The nanobody covers a mostly helical patch on a DUF4160 domain-containing protein from Flavobacteriia, where exposed isoleucines lie among polar and charged side chains.

Target sequence: MPKIAIYKFLTFFIFAYDALNEPPHLHIVKEKGNRQRSAKIWLETFKVAEKGTLNEKELNQAISLIKKNQIILIDSFNKVKNGQKITTIKLK

Starting nanobody: DVQLQESGGGLVQAGGSLRLSCAASGSSLTDYLVGWWRQAPGKEREFVARIDRDGSIDLADSVKGRFTISIDSAENTLALQMNRLKPEDTAVYYCFAYNGVLYWGQGTQVTVSS

Residues are numbered sequentially along each chain, not by an antibody scheme, and every replacement is in the binder. All structures and binding effects here come from computer models, not measurements. The starting design is the first lead.

## Asparagine at 98

Is Y98N likely to hurt the interaction with the target?

Yes, it is predicted to hurt, and the starting design stays. In CDR3, Tyr98 hydrogen-bonds to the target's Glu44 and rests against its Ile71 and Ile74. Short, polar asparagine probably cannot cover those isoleucines, and the variant has no reliable modelled pose.

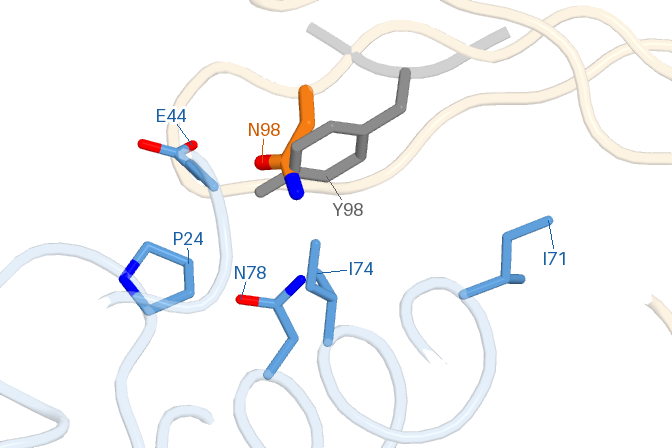
Y98N near target Glu44, Ile71 and Ile74, with the old side chain gray, the new one orange and target residues blue. These views use one predicted model apiece and draw its polar contacts as dashes; the description keeps to bonds found in a majority of the models.

## Asparagine at 100

What is the binding consequence of G100N?

Binding is predicted to improve, and this variant becomes the current lead. Gly100 in CDR3 has no steady target contact, while asparagine just grazes the target's Asn78. So light a touch hardly explains the gain, and replacing a flexible glycine may also steady the loop.

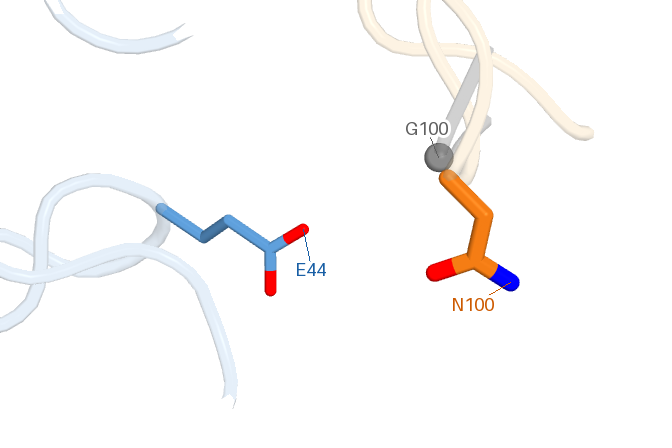
G100N with target Glu44.

## Threonine at 50

Where does R50T stand relative to the current lead?

It falls far behind in predicted binding. Arg50 in CDR2 hydrogen-bonds to the target's Gln70 and to the backbone of its Lys67. Threonine is probably too short to reach these partners, and no dependable pose emerges.

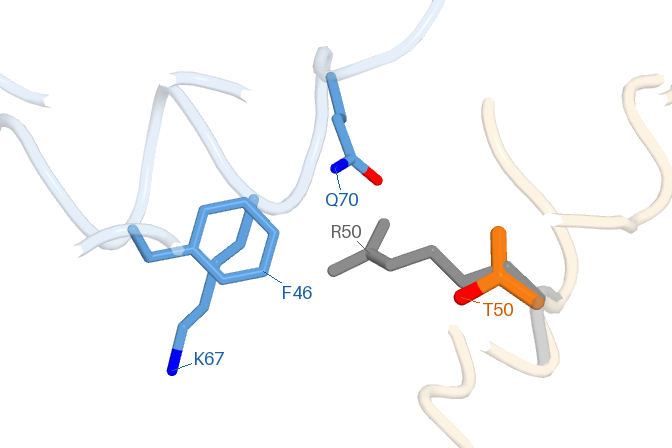
R50T laid onto the earlier pose, with target Phe46, Lys67 and Gln70.

## Tyrosine at 96

Suppose F96Y were present: would the nanobody be a poorer binder?

No, it is expected to be about as good, and the lead is unchanged. Either ring at this CDR3 position lies against the target's Ile71, so the added hydroxyl seems to matter little.

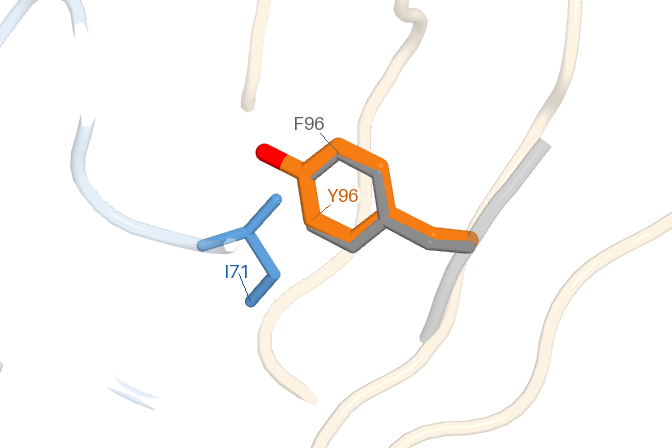
F96Y with target Ile71.

## Phenylalanine at 102

Is L102F likely to weaken the interaction?

Yes, severely, according to the prediction. Leu102 in CDR3 fits against the target's Ile71 and Asp75, but with phenylalanine the complex cannot be placed with confidence. Both side chains are hydrophobic, so the larger, rigid ring is probably the wrong shape.

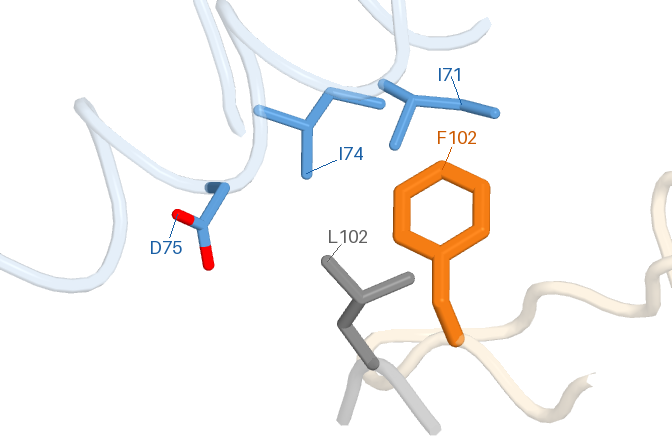
L102F with target Ile71, Ile74 and Asp75.

## Threonine at 101

How does V101T affect binding?

Predicted binding is essentially unaltered, and the replacement is not kept. Threonine resembles valine in size but adds a hydroxyl, and neither makes steady target contact from this CDR3 position.

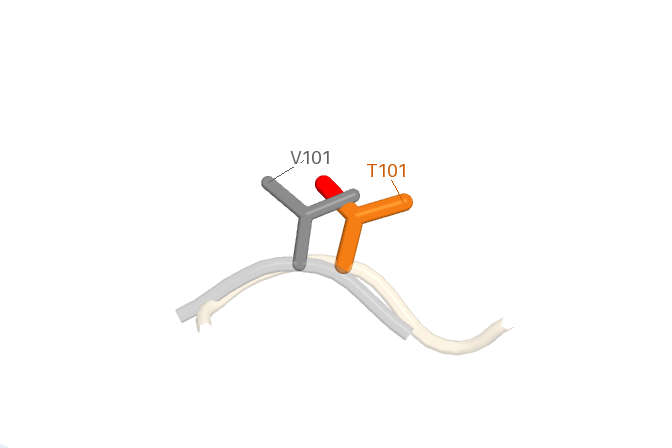
V101T, with no target residue close enough to draw.

## Positions 96 and 98

Where does F96P/Y98I stand against the current lead?

It is ahead in predicted binding, and both replacements are carried forward. Pro96 keeps the contact with target Ile71. Ile98 gives up tyrosine's contact and hydrogen bond with target Glu44, but stays against Ile71 and Ile74 and adds Asp75.

Elsewhere, the backbone of binder Asn99 gains a hydrogen bond to target Asn78, while binder Arg50 meets target Phe46 and loses its bond to the Lys67 backbone. Compact nonpolar side chains may seat CDR3 better on the helix, though neither replacement can be credited alone.

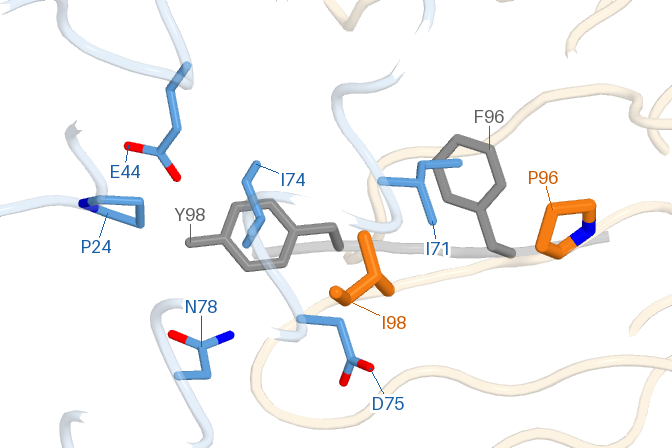
F96P/Y98I with target Glu44, Ile71, Ile74, Asp75 and Asn78.

## Positions 50 and 98

With R50H/I98F, would the nanobody be a poorer binder?

Yes, a far poorer one is predicted, with no trustworthy pose. In the lead, Arg50 lies against target Phe46 and bonds to Gln70, while Ile98 covers target Ile71, Ile74 and Asp75. Histidine may lack the reach, or phenylalanine may fit badly beside Pro96, but the effects cannot be separated.

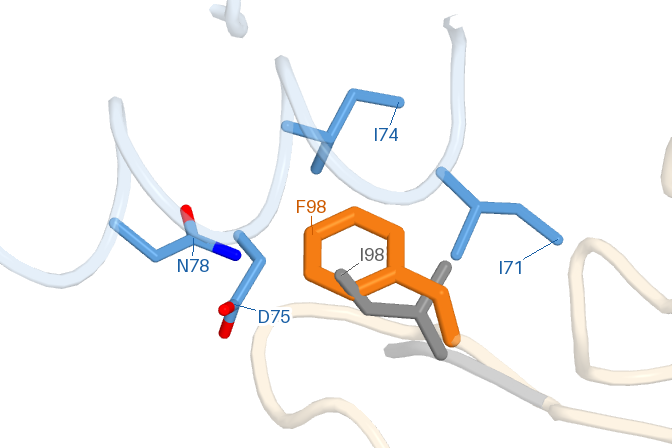
I98F laid onto the earlier pose, with target Ile71, Ile74, Asp75 and Asn78.

## Positions 98 and 102

Is I98D/L102F likely to hurt the interaction?

Yes, it is expected to hurt badly, and the pose becomes uncertain. Both original side chains contact the target's Ile71 and Asp75. Aspartate would bring a negative charge near those hydrophobic and acidic residues, but L102F was already damaging alone, so aspartate's share is unknown.

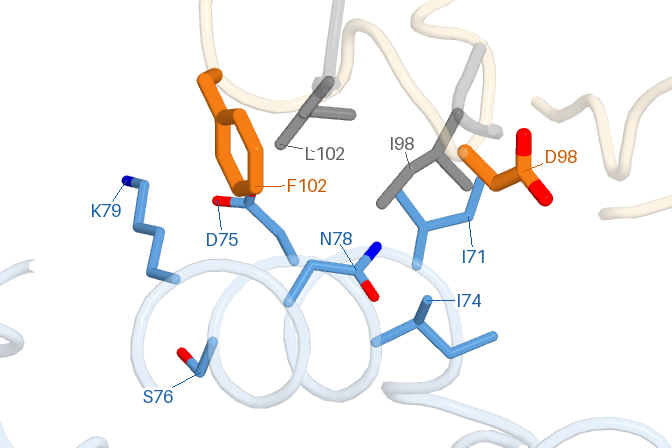
I98D/L102F laid onto the earlier pose, with target Ile71, Ile74, Asp75 and Asn78.

## Asparagine at 31

What does D31N mean for binding?

Computed binding stays about the same, so the lead stands. Neither residue at this CDR1 position touches the target consistently, which may be why removing the charge has little effect.

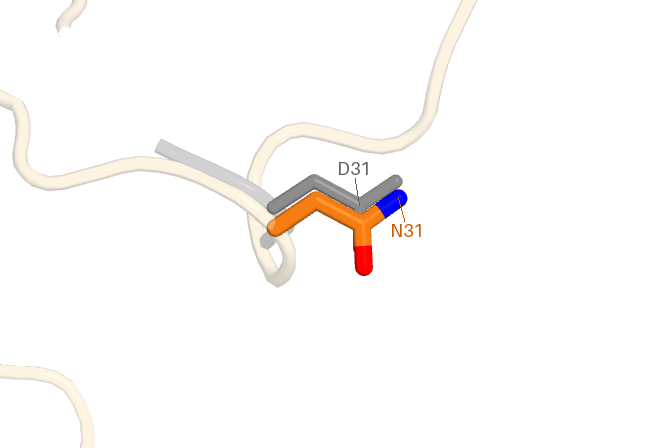
D31N, with no target residue close enough to draw.

## Glycine at 99

Where does N99G stand relative to the current lead?

It is predicted to trail by a wide margin, without a convincing pose. Asn99 in CDR3 hydrogen-bonds through its backbone to the target's Asn78. Glycine could make that bond too, so the likelier problem is extra flexibility or a changed loop shape.

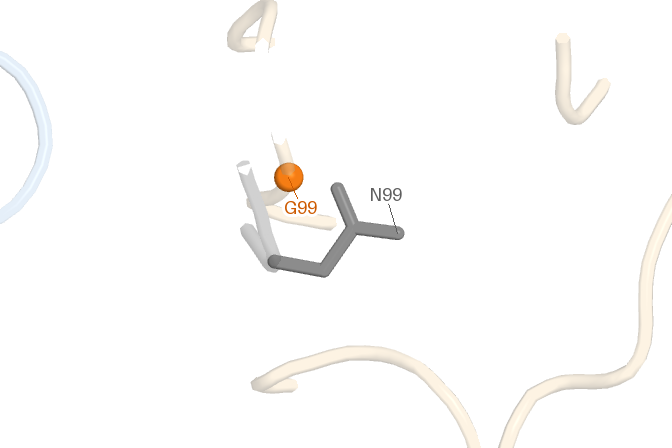
N99G, with no target residue close enough to draw.

## Position 102 beside Pro96 and Ile98

Suppose L102F alone were added to the current lead: would binding suffer?

Yes, the predicted loss is again large. Leu102 still sits against target Ile71 and Asp75, and phenylalanine again leaves the binding pose in doubt. The altered CDR3 seems no better able to accommodate the ring.

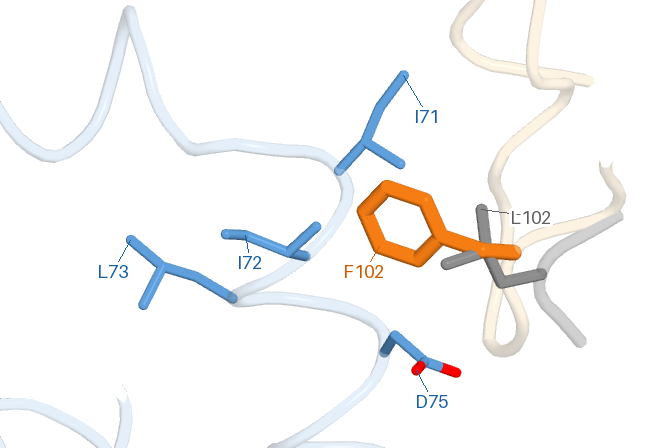
L102F laid onto the earlier pose, with target Ile71, Ile72 and Asp75.

## Position 101 beside Pro96 and Ile98

Is V101T likely to hurt the interaction in this setting?

No, here it is predicted to help, and the variant becomes the lead. Thr101 still has no steady target contact. However, the binder's framework residues Trp37 and Trp104 now meet target Ile71, and its Arg50 regains the bond to the target's Lys67 backbone. The benefit appears indirect and, given the earlier neutral result, may depend on the surrounding loop.

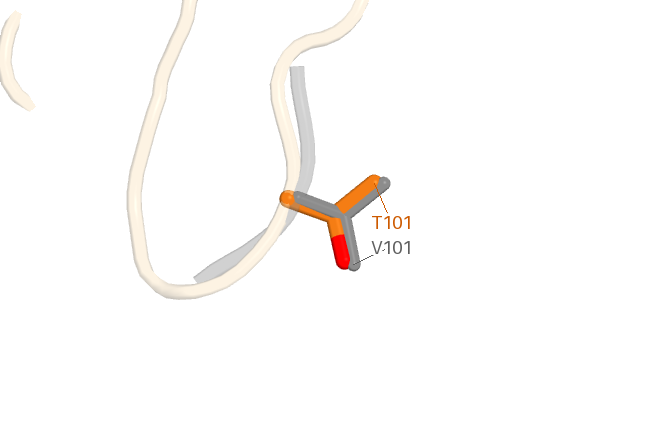
V101T, with no target residue near enough to show.

## Positions 98 and 100

What is the binding consequence of I98M/N100R?

Predicted binding is greatly reduced. Met98 contacts the same target residues as isoleucine, and Arg100 grazes target Asn78 as asparagine did. Binder Leu33 settles against target Gln70, and binder Asp61 gains a salt bridge with target Lys68.

Against that, the binder's own Glu44 loses a salt bridge with target Lys92, and its Arg50 leaves target Phe46 and Lys67. The longer side chains may shift the whole binder, but neither can be singled out.

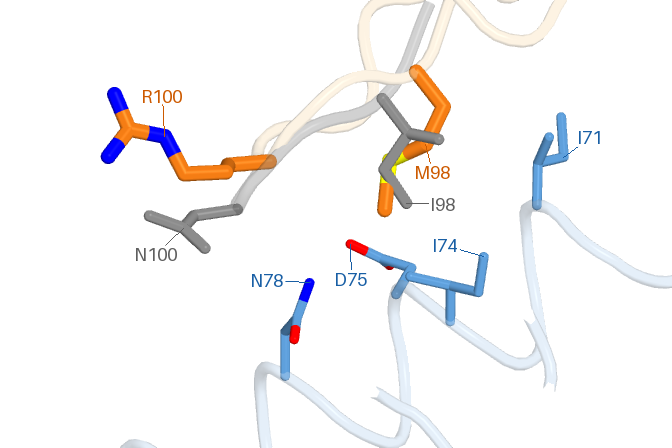
I98M/N100R with target Ile71, Ile74, Asp75 and Asn78.

## Positions 33 and 101

How does L33N/T101R compare with the current lead?

It is far behind in the prediction, and no reliable pose is found. Leu33 in CDR1 lightly brushes the target's Glu44, Gln70 and Ile74, while Thr101 has no steady partner. Asparagine removes nonpolar surface and arginine adds bulk and charge to CDR3, so either could be responsible.

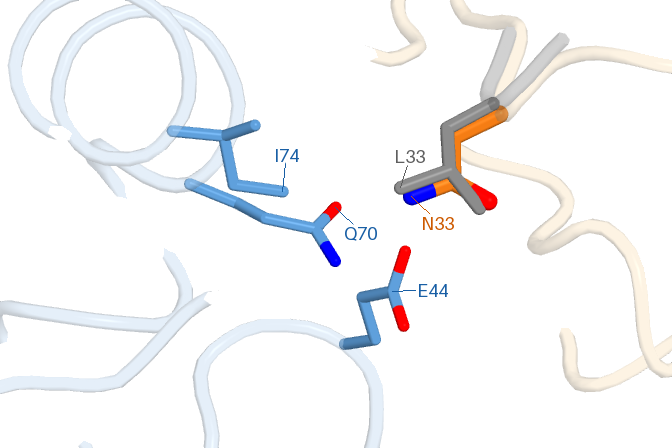
L33N laid onto the earlier pose, with target Glu44, Gln70 and Ile74.

## Glycine at 100

If N100G restored the original glycine, would the nanobody be a poorer binder?

Yes, it is expected to be much poorer. Gly100 forms a backbone hydrogen bond to target Asn78, but binder Asn99 loses its own. Binder Trp37 also leaves target Ile71, and binder Arg50 no longer rests on target Lys67. This fits the idea that asparagine helps by shaping the loop.

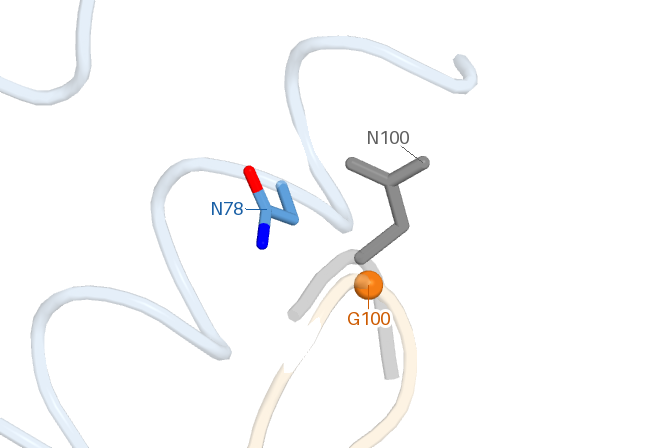
N100G with target Asn78.

## Positions 53 and 96

Is R53F/P96D likely to harm the interaction?

Yes, heavy damage is predicted, with no well-defined pose. Arg53 in CDR2 only skims the target's Glu44, and Pro96 lies against its Ile71. The variant removes a positive charge near an acid and puts a negative one by a hydrophobic side chain, and either could be costly.

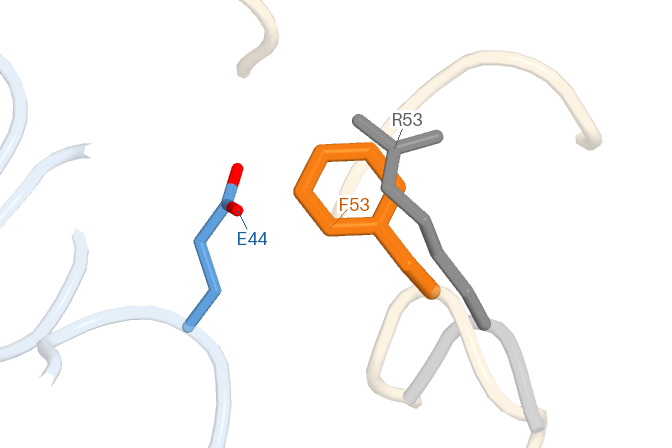
R53F laid onto the earlier pose, with target Glu44.

## Phenylalanine at 33

What does L33F do to binding?

It enhances predicted binding and is kept. Where leucine only brushes the target's Glu44, Gln70 and Ile74, phenylalanine sits firmly against them, probably filling spare room. Binder Asp58 gains contact with target Lys67, and binder Asp61 forms a salt bridge with target Lys68. The gain comes despite the binder's Trp37 and Trp104 leaving target Ile71 and its Arg50 losing the bond to the Lys67 backbone.

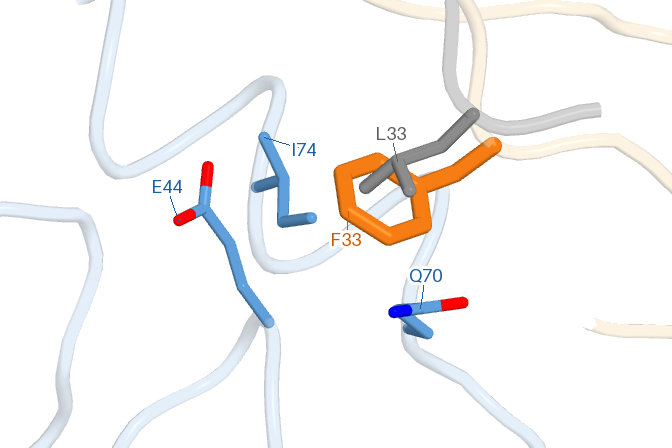
L33F with target Glu44, Gln70 and Ile74.

## What the target wants

The best design carries L33F/F96P/Y98I/G100N/V101T. It is predicted to bind far better than the start, with a confidently modelled interface.

Final nanobody: DVQLQESGGGLVQAGGSLRLSCAASGSSLTDYFVGWWRQAPGKEREFVARIDRDGSIDLADSVKGRFTISIDSAENTLALQMNRLKPEDTAVYYCPAINNTLYWGQGTQVTVSS

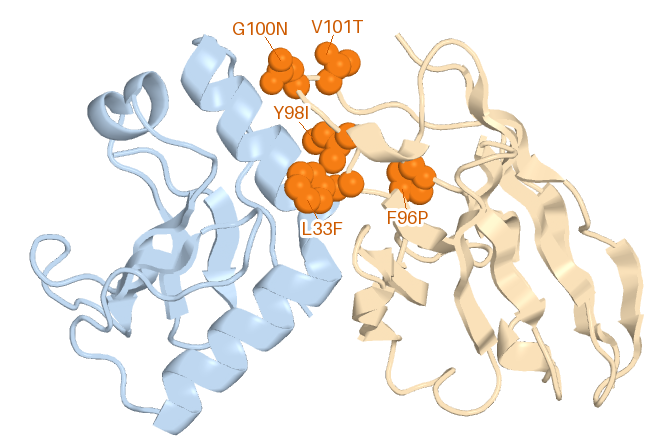
The final complex, with the target pale blue, the binder pale orange and side chains that differ from the start as orange spheres.

The predictions favor nonpolar cover for the target's helix around Ile71 and Ile74. The binder supplies it with Pro96 and Ile98 as a pair, leucine at 102 and an aromatic ring at 33. Its framework Trp37 lies against target Asn69 and Ile72, and its Phe47 against target Lys68.

Around that core, they favor a long arginine at binder position 50, reaching target Phe46, Lys67 and Gln70, and asparagines at 99 and 100, whose backbones bond to target Asn78 in the final model. Threonine at 101 appears to help indirectly. Salt bridges from binder Glu44 to target Lys92 and binder Asp61 to target Lys68 complete the edges, though neither was tested directly.

The predictions argue against threonine at 50, asparagine at 98, glycine at 99 or 100, and phenylalanine at 102. Acidic side chains facing the isoleucines are also suspect, but were tried only alongside other replacements.